Client: The surface my antibody Fv covers is a mostly helical patch, with an adjoining loop, on an N-acetyltransferase family protein from Bacillaceae.

The target sequence is MSVYVSQKSNGKGIGSTLLQHLIEVSEKNGYWMLQGGIFPENTRSLLLHKKCGFREVGRRERIGKMDGVWRDTILVERRSSKVGIT

The starting heavy (HC) and light (LC) chains are VH: QVQLKESGPGLVAPSQSLSITCTVSGFLLTRSIVNWIRQPPGKGLEWLGMIYPLGGTLYNSALKSRLSITKDNSKSQVFLKMNSLQTDDTARYYCARIDVKTPSYDGLDYWGQGTLVTVSA VL: DIQMTQTTSSLSASLGDRVTISCRASHDIYDDLNWYQQKPDGTLKLLIYYADNLHSGVPSRFSGSGSGTDYSLTISNLEQEDVATYFCQQPLDVTRTFGGGTKLEIK

The two are predicted to dock like this:
């Protein structure tokens, strides 16, 4: 069971406190996987997700068009160590 | 009206454990994050840890082995326990809130007045 | 952990002055910086969040600025009630850290 969360391009996404809260809520609701798409230039969000236990899965090239420009995203994911073990 | 108030033992001997209670009013612990911060006399602020609405905890990495934060939602109380006290744990201990419904910041918007804990033989 | 440094520990100024308090992070904190005021009686309140956003109820003579590793709190038209110690704090890392504080006095 997994949840996908999209990050905004402006770099003012959620902070570490709210990301940890999302993790807590997801595990309490039985989700064993969190996934997110982060623009490559959003260095803050990439760092924040890494500090919260996400890993970079890969770069998805030109998967969306925003403001007339085709954009890449970095796919990140976190596998719960508490949910979906058995 | 949002309020937090700390209640602690005042004086504690070295090697013993500290227990402090933060009693909150004007908000629900099931919808808020409560933090513990301390300040040694004449020194700066040190974040100790926090407890999330569903009971998850995060701790200061340097102190993690000595800390435990728990809560009782029905009593509107958050508890700090710190083991193996030494004299340099003498400080004013504060509880403070993060409002997760304000997505623009992780700020501690309401603080208790703090309670002084002295660790002395 | 991210270290927060306030090089100036004490600062003395006159009523009506413009005062700037500096804060430096050991790593880029991407504007994730809060400022707190601690009155002489020990009471704390949030002044500025996310580097430059004024918290509700804080006088407009307070402002924040900076980016990267270097941040500042500015108090315009200094008033007697501004006698306090000011702390910066980063919430980016799991372990939150505070600067050492800058004590502001009126001469």
């Amino acid at each position: 069971m997994s949840v996908y969360v999209s990050q905004k391009s402006n770099g003012k996404g959620i902070g570490s406190t709210l990301l940890q809260h999302l993790i807590e809520v997801s595990e309490k609701n039985g989700y064993w996987m969190l996934q997110g798409g982060i623009f490559p230039e959003n260095t803050r969000s990439l760092l924040l997700h890494k500090k919260c236990g996400f890993r970079e899965v890969g770069r998805r090239e030109r998967i969306g068009k925003m403001d007339g420009v085709w954009r890449d995203t970095i796919l990140v994911e976190r596998r719960s160590s508490k949910v979906g073990i058995t | 009206q949002v309020q937090l108030k700390e209640s602690g033992p005042g004086l504690v001997a070295p090697s013993q454990s500290l227990s402090i209670t933060c009693t909150v009013s004007g908000f629900l612990l099931t919808r808020s994050i409560v933090n513990w911060i301390r300040q040694p006399p004449g020194k700066g602020l040190e974040w100790l840890g926090m407890i999330y609405p569903l009971g998850g905890t995060l701790y200061n990495s340097a102190l993690k082995s000595r800390l435990s934060i728990t809560k009782d939602n029905s009593k509107s109380q958050v508890f700090l326990k710190m083991n193996s006290l030494q004299t340099d744990d003498t400080a004013r201990y504060y509880c403070a809130r993060i409002d997760v419904k304000t997505p623009s910041y992780d700020g501690l918007d309401y603080w208790g007045q703090g309670t002084l804990v002295t660790v002395s033989a | 952990d991210i270290q927060m440094t306030q090089t100036t520990s004490s600062l003395s100024a006159s009523l009506g002055d413009r005062v700037t308090i500096s804060c430096r992070a050991s790593h880029d904190i991407y504007d994730d910086l809060n400022w707190y005021q601690q009155k002489p009686d020990g009471t704390l309140k949030l002044l500025i969040y996310y580097a430059d956003n004024l918290h509700s109820g804080v006088p407009s003579r307070f402002s924040g600025s900076g980016s990267g590793t270097d941040y500042s709190l500015t108090i315009s038209n200094l008033e007697q009630e501004d006698v306090a110690t000011y702390f910066c704090q980063q919430p980016l890392d799991v372990t939150r850290t505070f600067g050492g504080g800058t004590k502001l006095e009126i001469k």

Consultant: Every structure and outcome here is a computed prediction, with no binding measurements behind it. Numbering is sequential along each chain, and binder residues carry HC or LC. Each variant is compared with the template, the best design so far.

Client: Does HC G56K impair binding?

Consultant: No; predicted binding is left intact, and the template stays. HC Gly56 in CDR-H2 hydrogen-bonds to target Glu24 through its backbone. Lysine keeps that bond and adds contact and a hydrogen bond with target Gln20, without a net benefit.

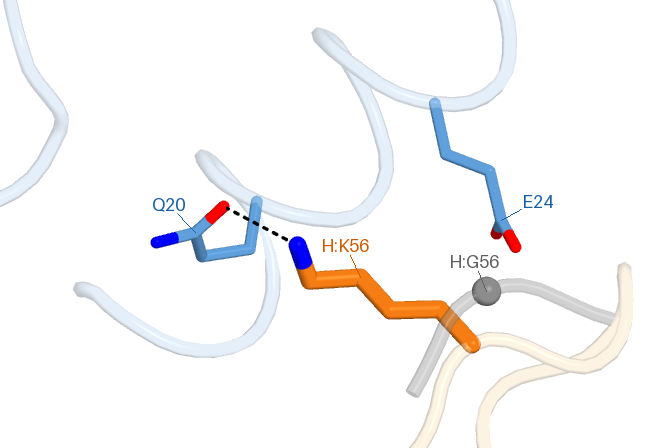
HC G56K beside target Gln20 and Glu24, with the old side chain gray, the new one orange and target residues blue. Dashes in these pictures mark polar contacts in a single prediction; some don't hold up in repeat predictions, and the text doesn't count them.

Client: Verdict on HC I33N?

Consultant: Predicted to be detrimental. HC Ile33 in CDR-H1 only grazes target Thr17, yet asparagine leaves the complex without a reliable pose. So faint a contact explains little, though the position may need a nonpolar side chain.

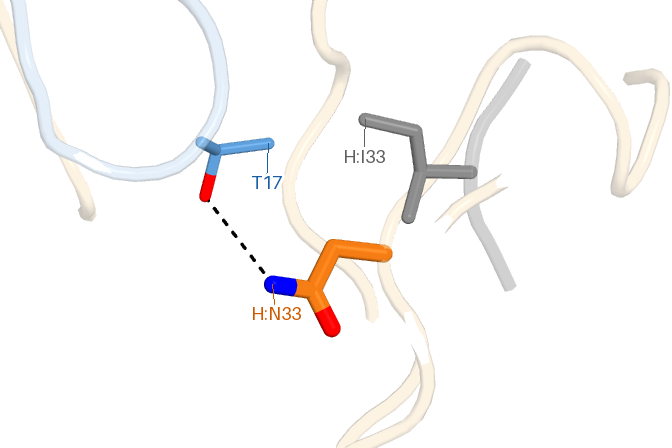
HC I33N near target Thr17.

Client: Estimate whether LC D93S improves, impairs or maintains binding.

Consultant: It likely impairs it severely. LC Asp93 in CDR-L3 rests against target Lys51 and forms a salt bridge with it. With serine, no dependable binding arrangement emerges, plausibly because a neutral hydroxyl cannot replace that charge pairing.

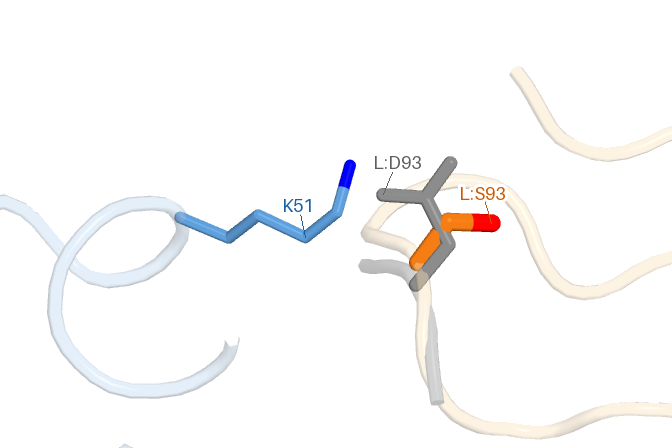
LC D93S, overlaid on the template's pose, with target Lys51.

Client: Should HC L54K go into the affinity-maturation round?

Consultant: No; it is predicted to undermine binding badly. HC Leu54 in CDR-H2 lies against target Glu24, Val25 and Lys28, with a backbone hydrogen bond to Glu24. The lysine variant cannot be placed confidently. A positive charge probably fits poorly beside the nonpolar valine and another lysine.

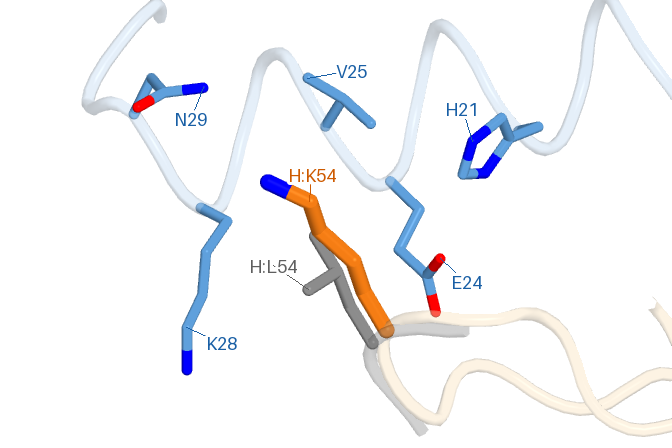
HC L54K, overlaid on the template's pose, near target Glu24, Val25 and Lys28.

Client: Does HC Y52N impair binding?

Consultant: Yes, predicted binding falls sharply. HC Tyr52 in CDR-H2 spreads across target Thr17, Gln20, His21 and Glu24, and hydrogen-bonds to the Thr17 backbone. Asparagine yields no trustworthy pose, presumably being too small and polar to cover that helix face.

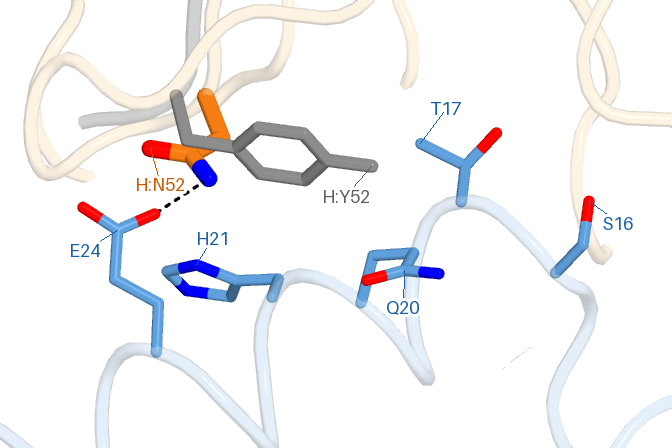
HC Y52N with target Thr17, Gln20, His21 and Glu24.

Client: Verdict on HC D106R?

Consultant: Strongly detrimental, by prediction. HC Asp106 in CDR-H3 just brushes target Gly15, Ser16 and Thr17, and with arginine the docking becomes uncertain. Those residues lie where a helix begins, a setting that generally suits a small acidic group better than a long positive one.

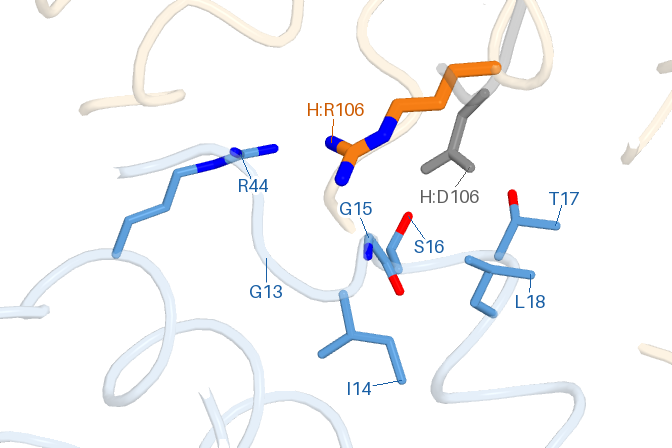
HC D106R near target Gly15, Ser16, Thr17 and Arg44.

Client: What is your estimate for LC D32Y?

Consultant: It likely impairs binding. LC Asp32 in CDR-L1 forms a salt bridge with target Arg44, and the tyrosine variant has no convincing pose. The lost charge, the added bulk or both could be responsible.

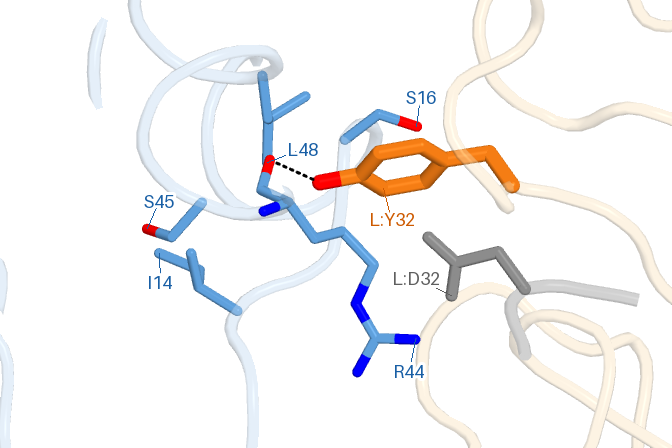
LC D32Y near target Ser16, Arg44 and Leu48.

Client: Should HC G55V/I98H go into the maturation round?

Consultant: No; the pair is expected to weaken binding greatly. HC Gly55 in CDR-H2 makes a backbone hydrogen bond to target Glu24, and HC Ile98 in CDR-H3 leans on target Thr17. The variant's position on the target is unresolved. Valine might strain the loop, or histidine might spoil a nonpolar contact, but their effects cannot be separated.

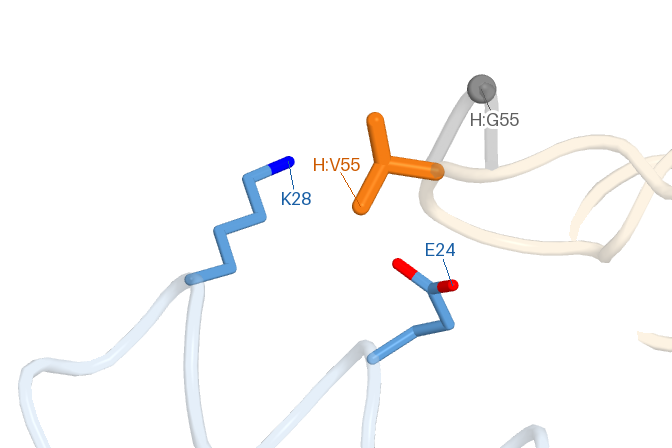
HC G55V near target Glu24 and Lys28.

Client: Does LC D31S impair binding?

Consultant: No; modelled binding is about the same. Neither aspartate nor serine at this CDR-L1 position touches the target consistently, so this charge seems dispensable. The starting design remains the template.

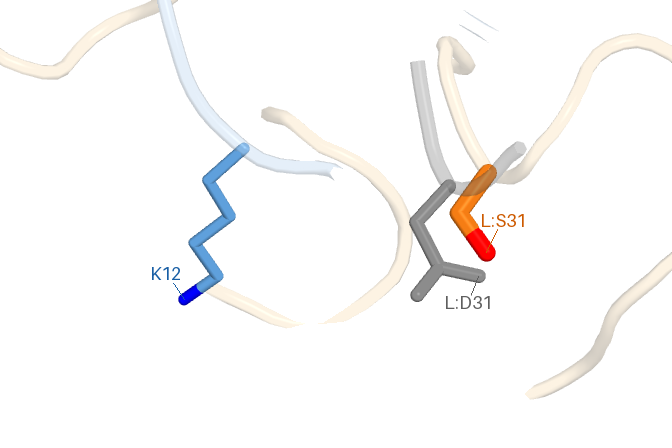
LC D31S with target Lys12.

Client: Verdict on HC Y52F?

Consultant: Predicted to be beneficial, so it becomes the template. Phenylalanine gives up the hydrogen bond to the target's Thr17 backbone but still covers Thr17, Gln20, His21 and Glu24. Together with the asparagine result, this suggests that the ring is what matters. The hydroxyl may cost more to bury than its bond repays.

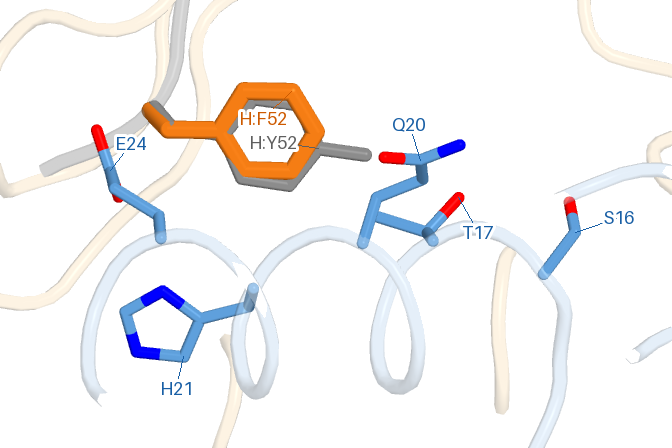
HC Y52F with target Thr17, Gln20, His21 and Glu24.

Client: Estimate the effect of HC L54N on binding.

Consultant: It likely impairs it heavily. Leucine's fit against target Glu24, Val25 and Lys28 gives way to an ill-defined complex. Asparagine is uncharged, so repulsion cannot explain both this and the lysine result. Loss of a hydrophobic side chain fits both.

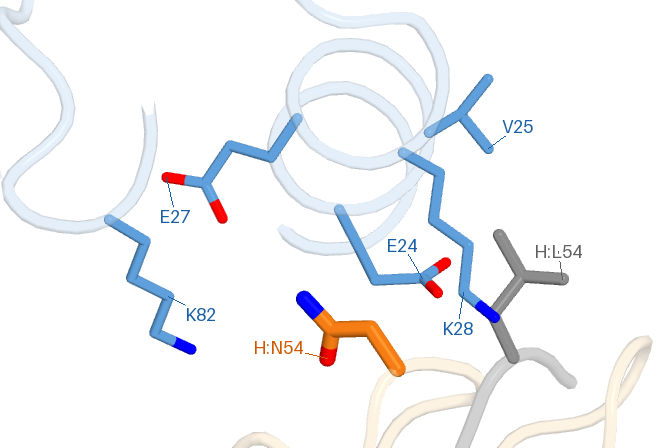
HC L54N near target Glu24, Val25 and Lys28.

Client: Should HC L58F/D106S go into the maturation round?

Consultant: No; it seems to undermine predicted binding. At HC position 58 in CDR-H2, phenylalanine touches target Gln20 as leucine does. In this template, HC Asp106 hydrogen-bonds to target Thr17 and the Ser16 backbone, whereas serine makes no lasting contact. The pose also shifts, separating HC Leu54 from target Val25, HC Gly55 from target Glu24 and LC Tyr30 from target Leu47. Losing the aspartate is a plausible cause, but neither mutation is isolated.

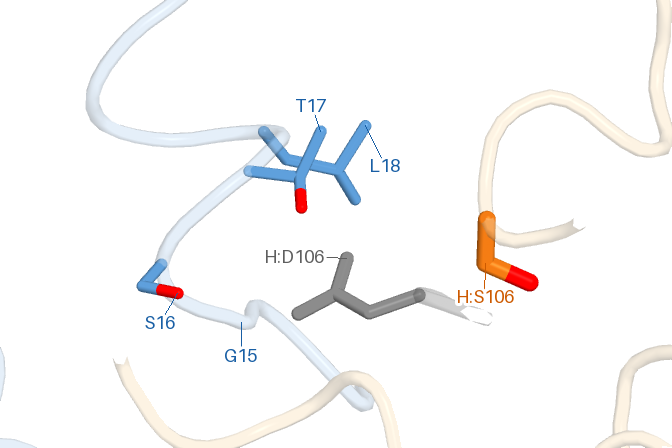
HC D106S near target Gly15, Ser16 and Thr17.

Client: Does LC P91V impair binding?

Consultant: No, it improves predicted binding and joins HC Y52F in the template. Proline and valine at this CDR-L3 position both hydrogen-bond to target Ser16 through the backbone. Elsewhere, LC Tyr30 gains a backbone hydrogen bond to target Lys12. The benefit may be indirect, with the light-chain loops settling differently once the rigid proline is gone.

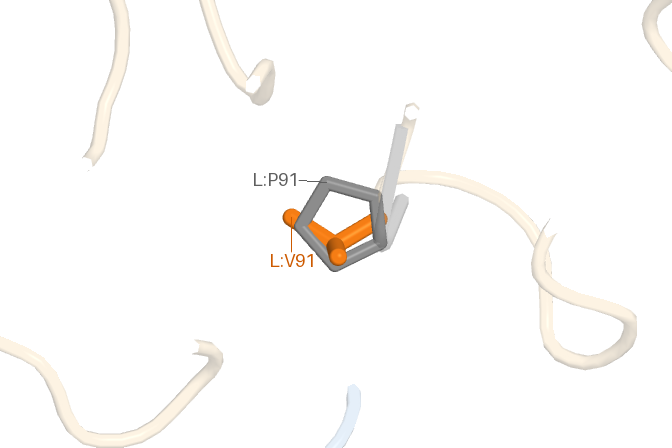
LC P91V, with no target residue close enough to be drawn.

Client: Verdict on HC L54K in this template?

Consultant: Detrimental in the prediction, though less drastically than before. Lysine now holds leucine's contacts with target Glu24, Val25 and Lys28, including the backbone bond, while LC Tyr30 loses its bond to target Lys12. Reaching the same neighbors is apparently not enough without leucine's hydrophobic character.

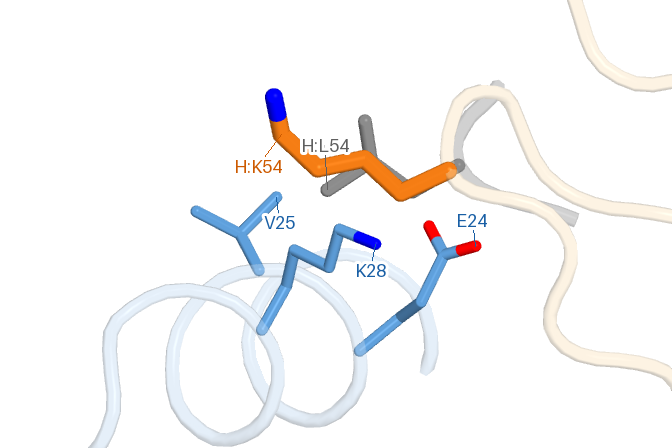
HC L54K with target Glu24, Val25 and Lys28.

Client: Estimate whether HC L28S/I33V improves, impairs or maintains binding.

Consultant: It likely improves it, and both mutations enter the template. HC position 28 in CDR-H1 has no stable target contact as leucine or serine. HC Val33 sits against target Thr17, which isoleucine only skims. A compact nonpolar residue may fit better there, consistent with asparagine's poor showing, but the gain belongs to the pair.

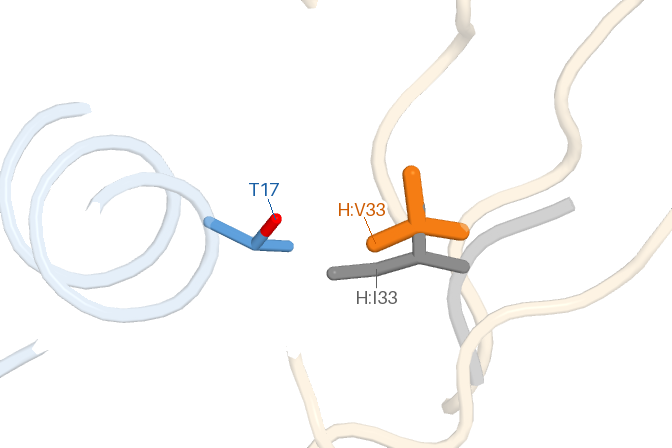
HC I33V with target Thr17.

Client: Should LC V94L go into the maturation round?

Consultant: Optional; predicted binding seems unaffected, so the template stays. LC Val94 in CDR-L3 scarcely reaches target Gln20 and Lys51, while leucine nestles against target Ser16 and Gln20. Among other changes, HC Val100 gains contact with target His21, but HC Phe52 loses target Glu24, HC Leu58 loses target Gln20, and HC Tyr105 loses its bond to target Gly15. Gains and losses appear to cancel.

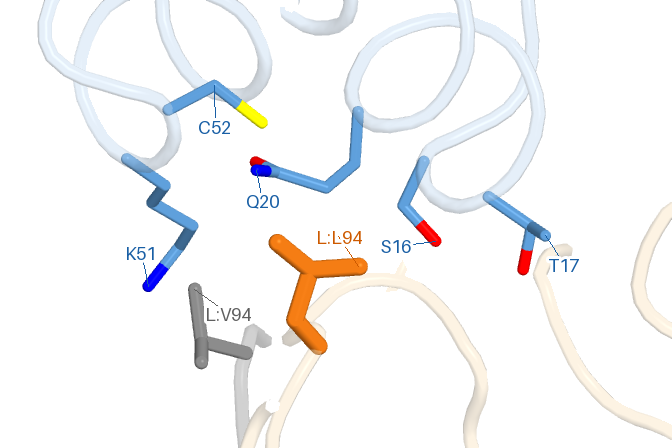
LC V94L near target Ser16, Gln20 and Lys51.

Client: Does HC F52E impair binding?

Consultant: Yes, severely, according to the prediction. Replacing the ring that spans target Thr17, Gln20, His21 and Glu24 leaves no credible pose. Like asparagine, glutamate lacks a broad nonpolar face, and it may also repel Glu24.

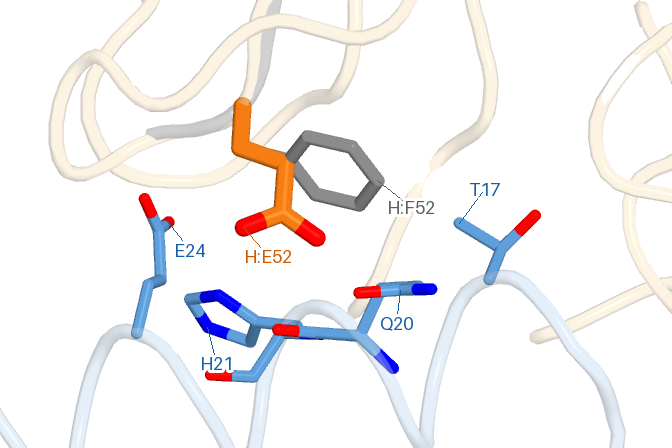
HC F52E, overlaid on the template's pose, with target Thr17, Gln20, His21 and Glu24.

Client: Which design is best overall?

Consultant: The one carrying HC L28S/I33V/Y52F and LC P91V. Its predicted binding is far better than the starting design's, with moderate confidence in the interface.

Its sequences are VH: QVQLKESGPGLVAPSQSLSITCTVSGFSLTRSVVNWIRQPPGKGLEWLGMIFPLGGTLYNSALKSRLSITKDNSKSQVFLKMNSLQTDDTARYYCARIDVKTPSYDGLDYWGQGTLVTVSA VL: DIQMTQTTSSLSASLGDRVTISCRASHDIYDDLNWYQQKPDGTLKLLIYYADNLHSGVPSRFSGSGSGTDYSLTISNLEQEDVATYFCQQVLDVTRTFGGGTKLEIK

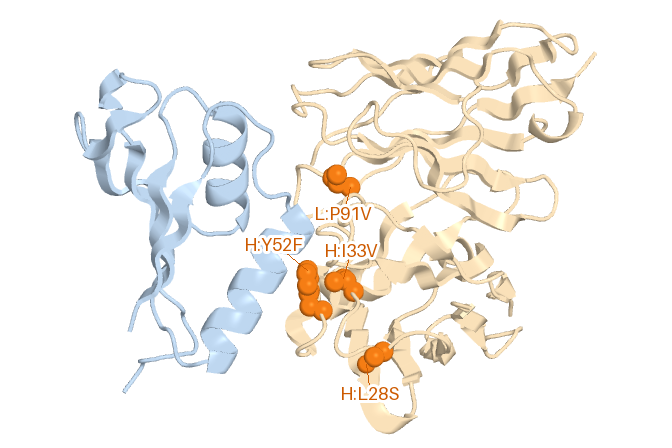
The whole final complex, with the target pale blue, the binder pale orange and side chains that differ from the start as orange spheres.

Client: What does this target want from a binder?

Consultant: The predictions favor nonpolar cover along the target helix from Thr17 to Lys28. That means an aromatic ring at HC 52, phenylalanine ahead of tyrosine, and leucine at HC 54. HC Val33 and HC Ile98 supply nonpolar contact with target Thr17, though neither is assessed alone.

Around that core, they favor acidic partners: LC Asp32 for target Arg44 and Lys12, LC Asp93 for target Lys51, and HC Asp106 for hydrogen bonds at target Ser16 and Thr17. Valine is preferred to proline at LC 91, while HC 56, LC 31 and LC 94 tolerate the substitutions tried without gain. The predictions argue against small polar or charged residues at HC 52 and 54, asparagine at HC 33, arginine at HC 106, and giving up the aspartates that pair with the target's basic side chains.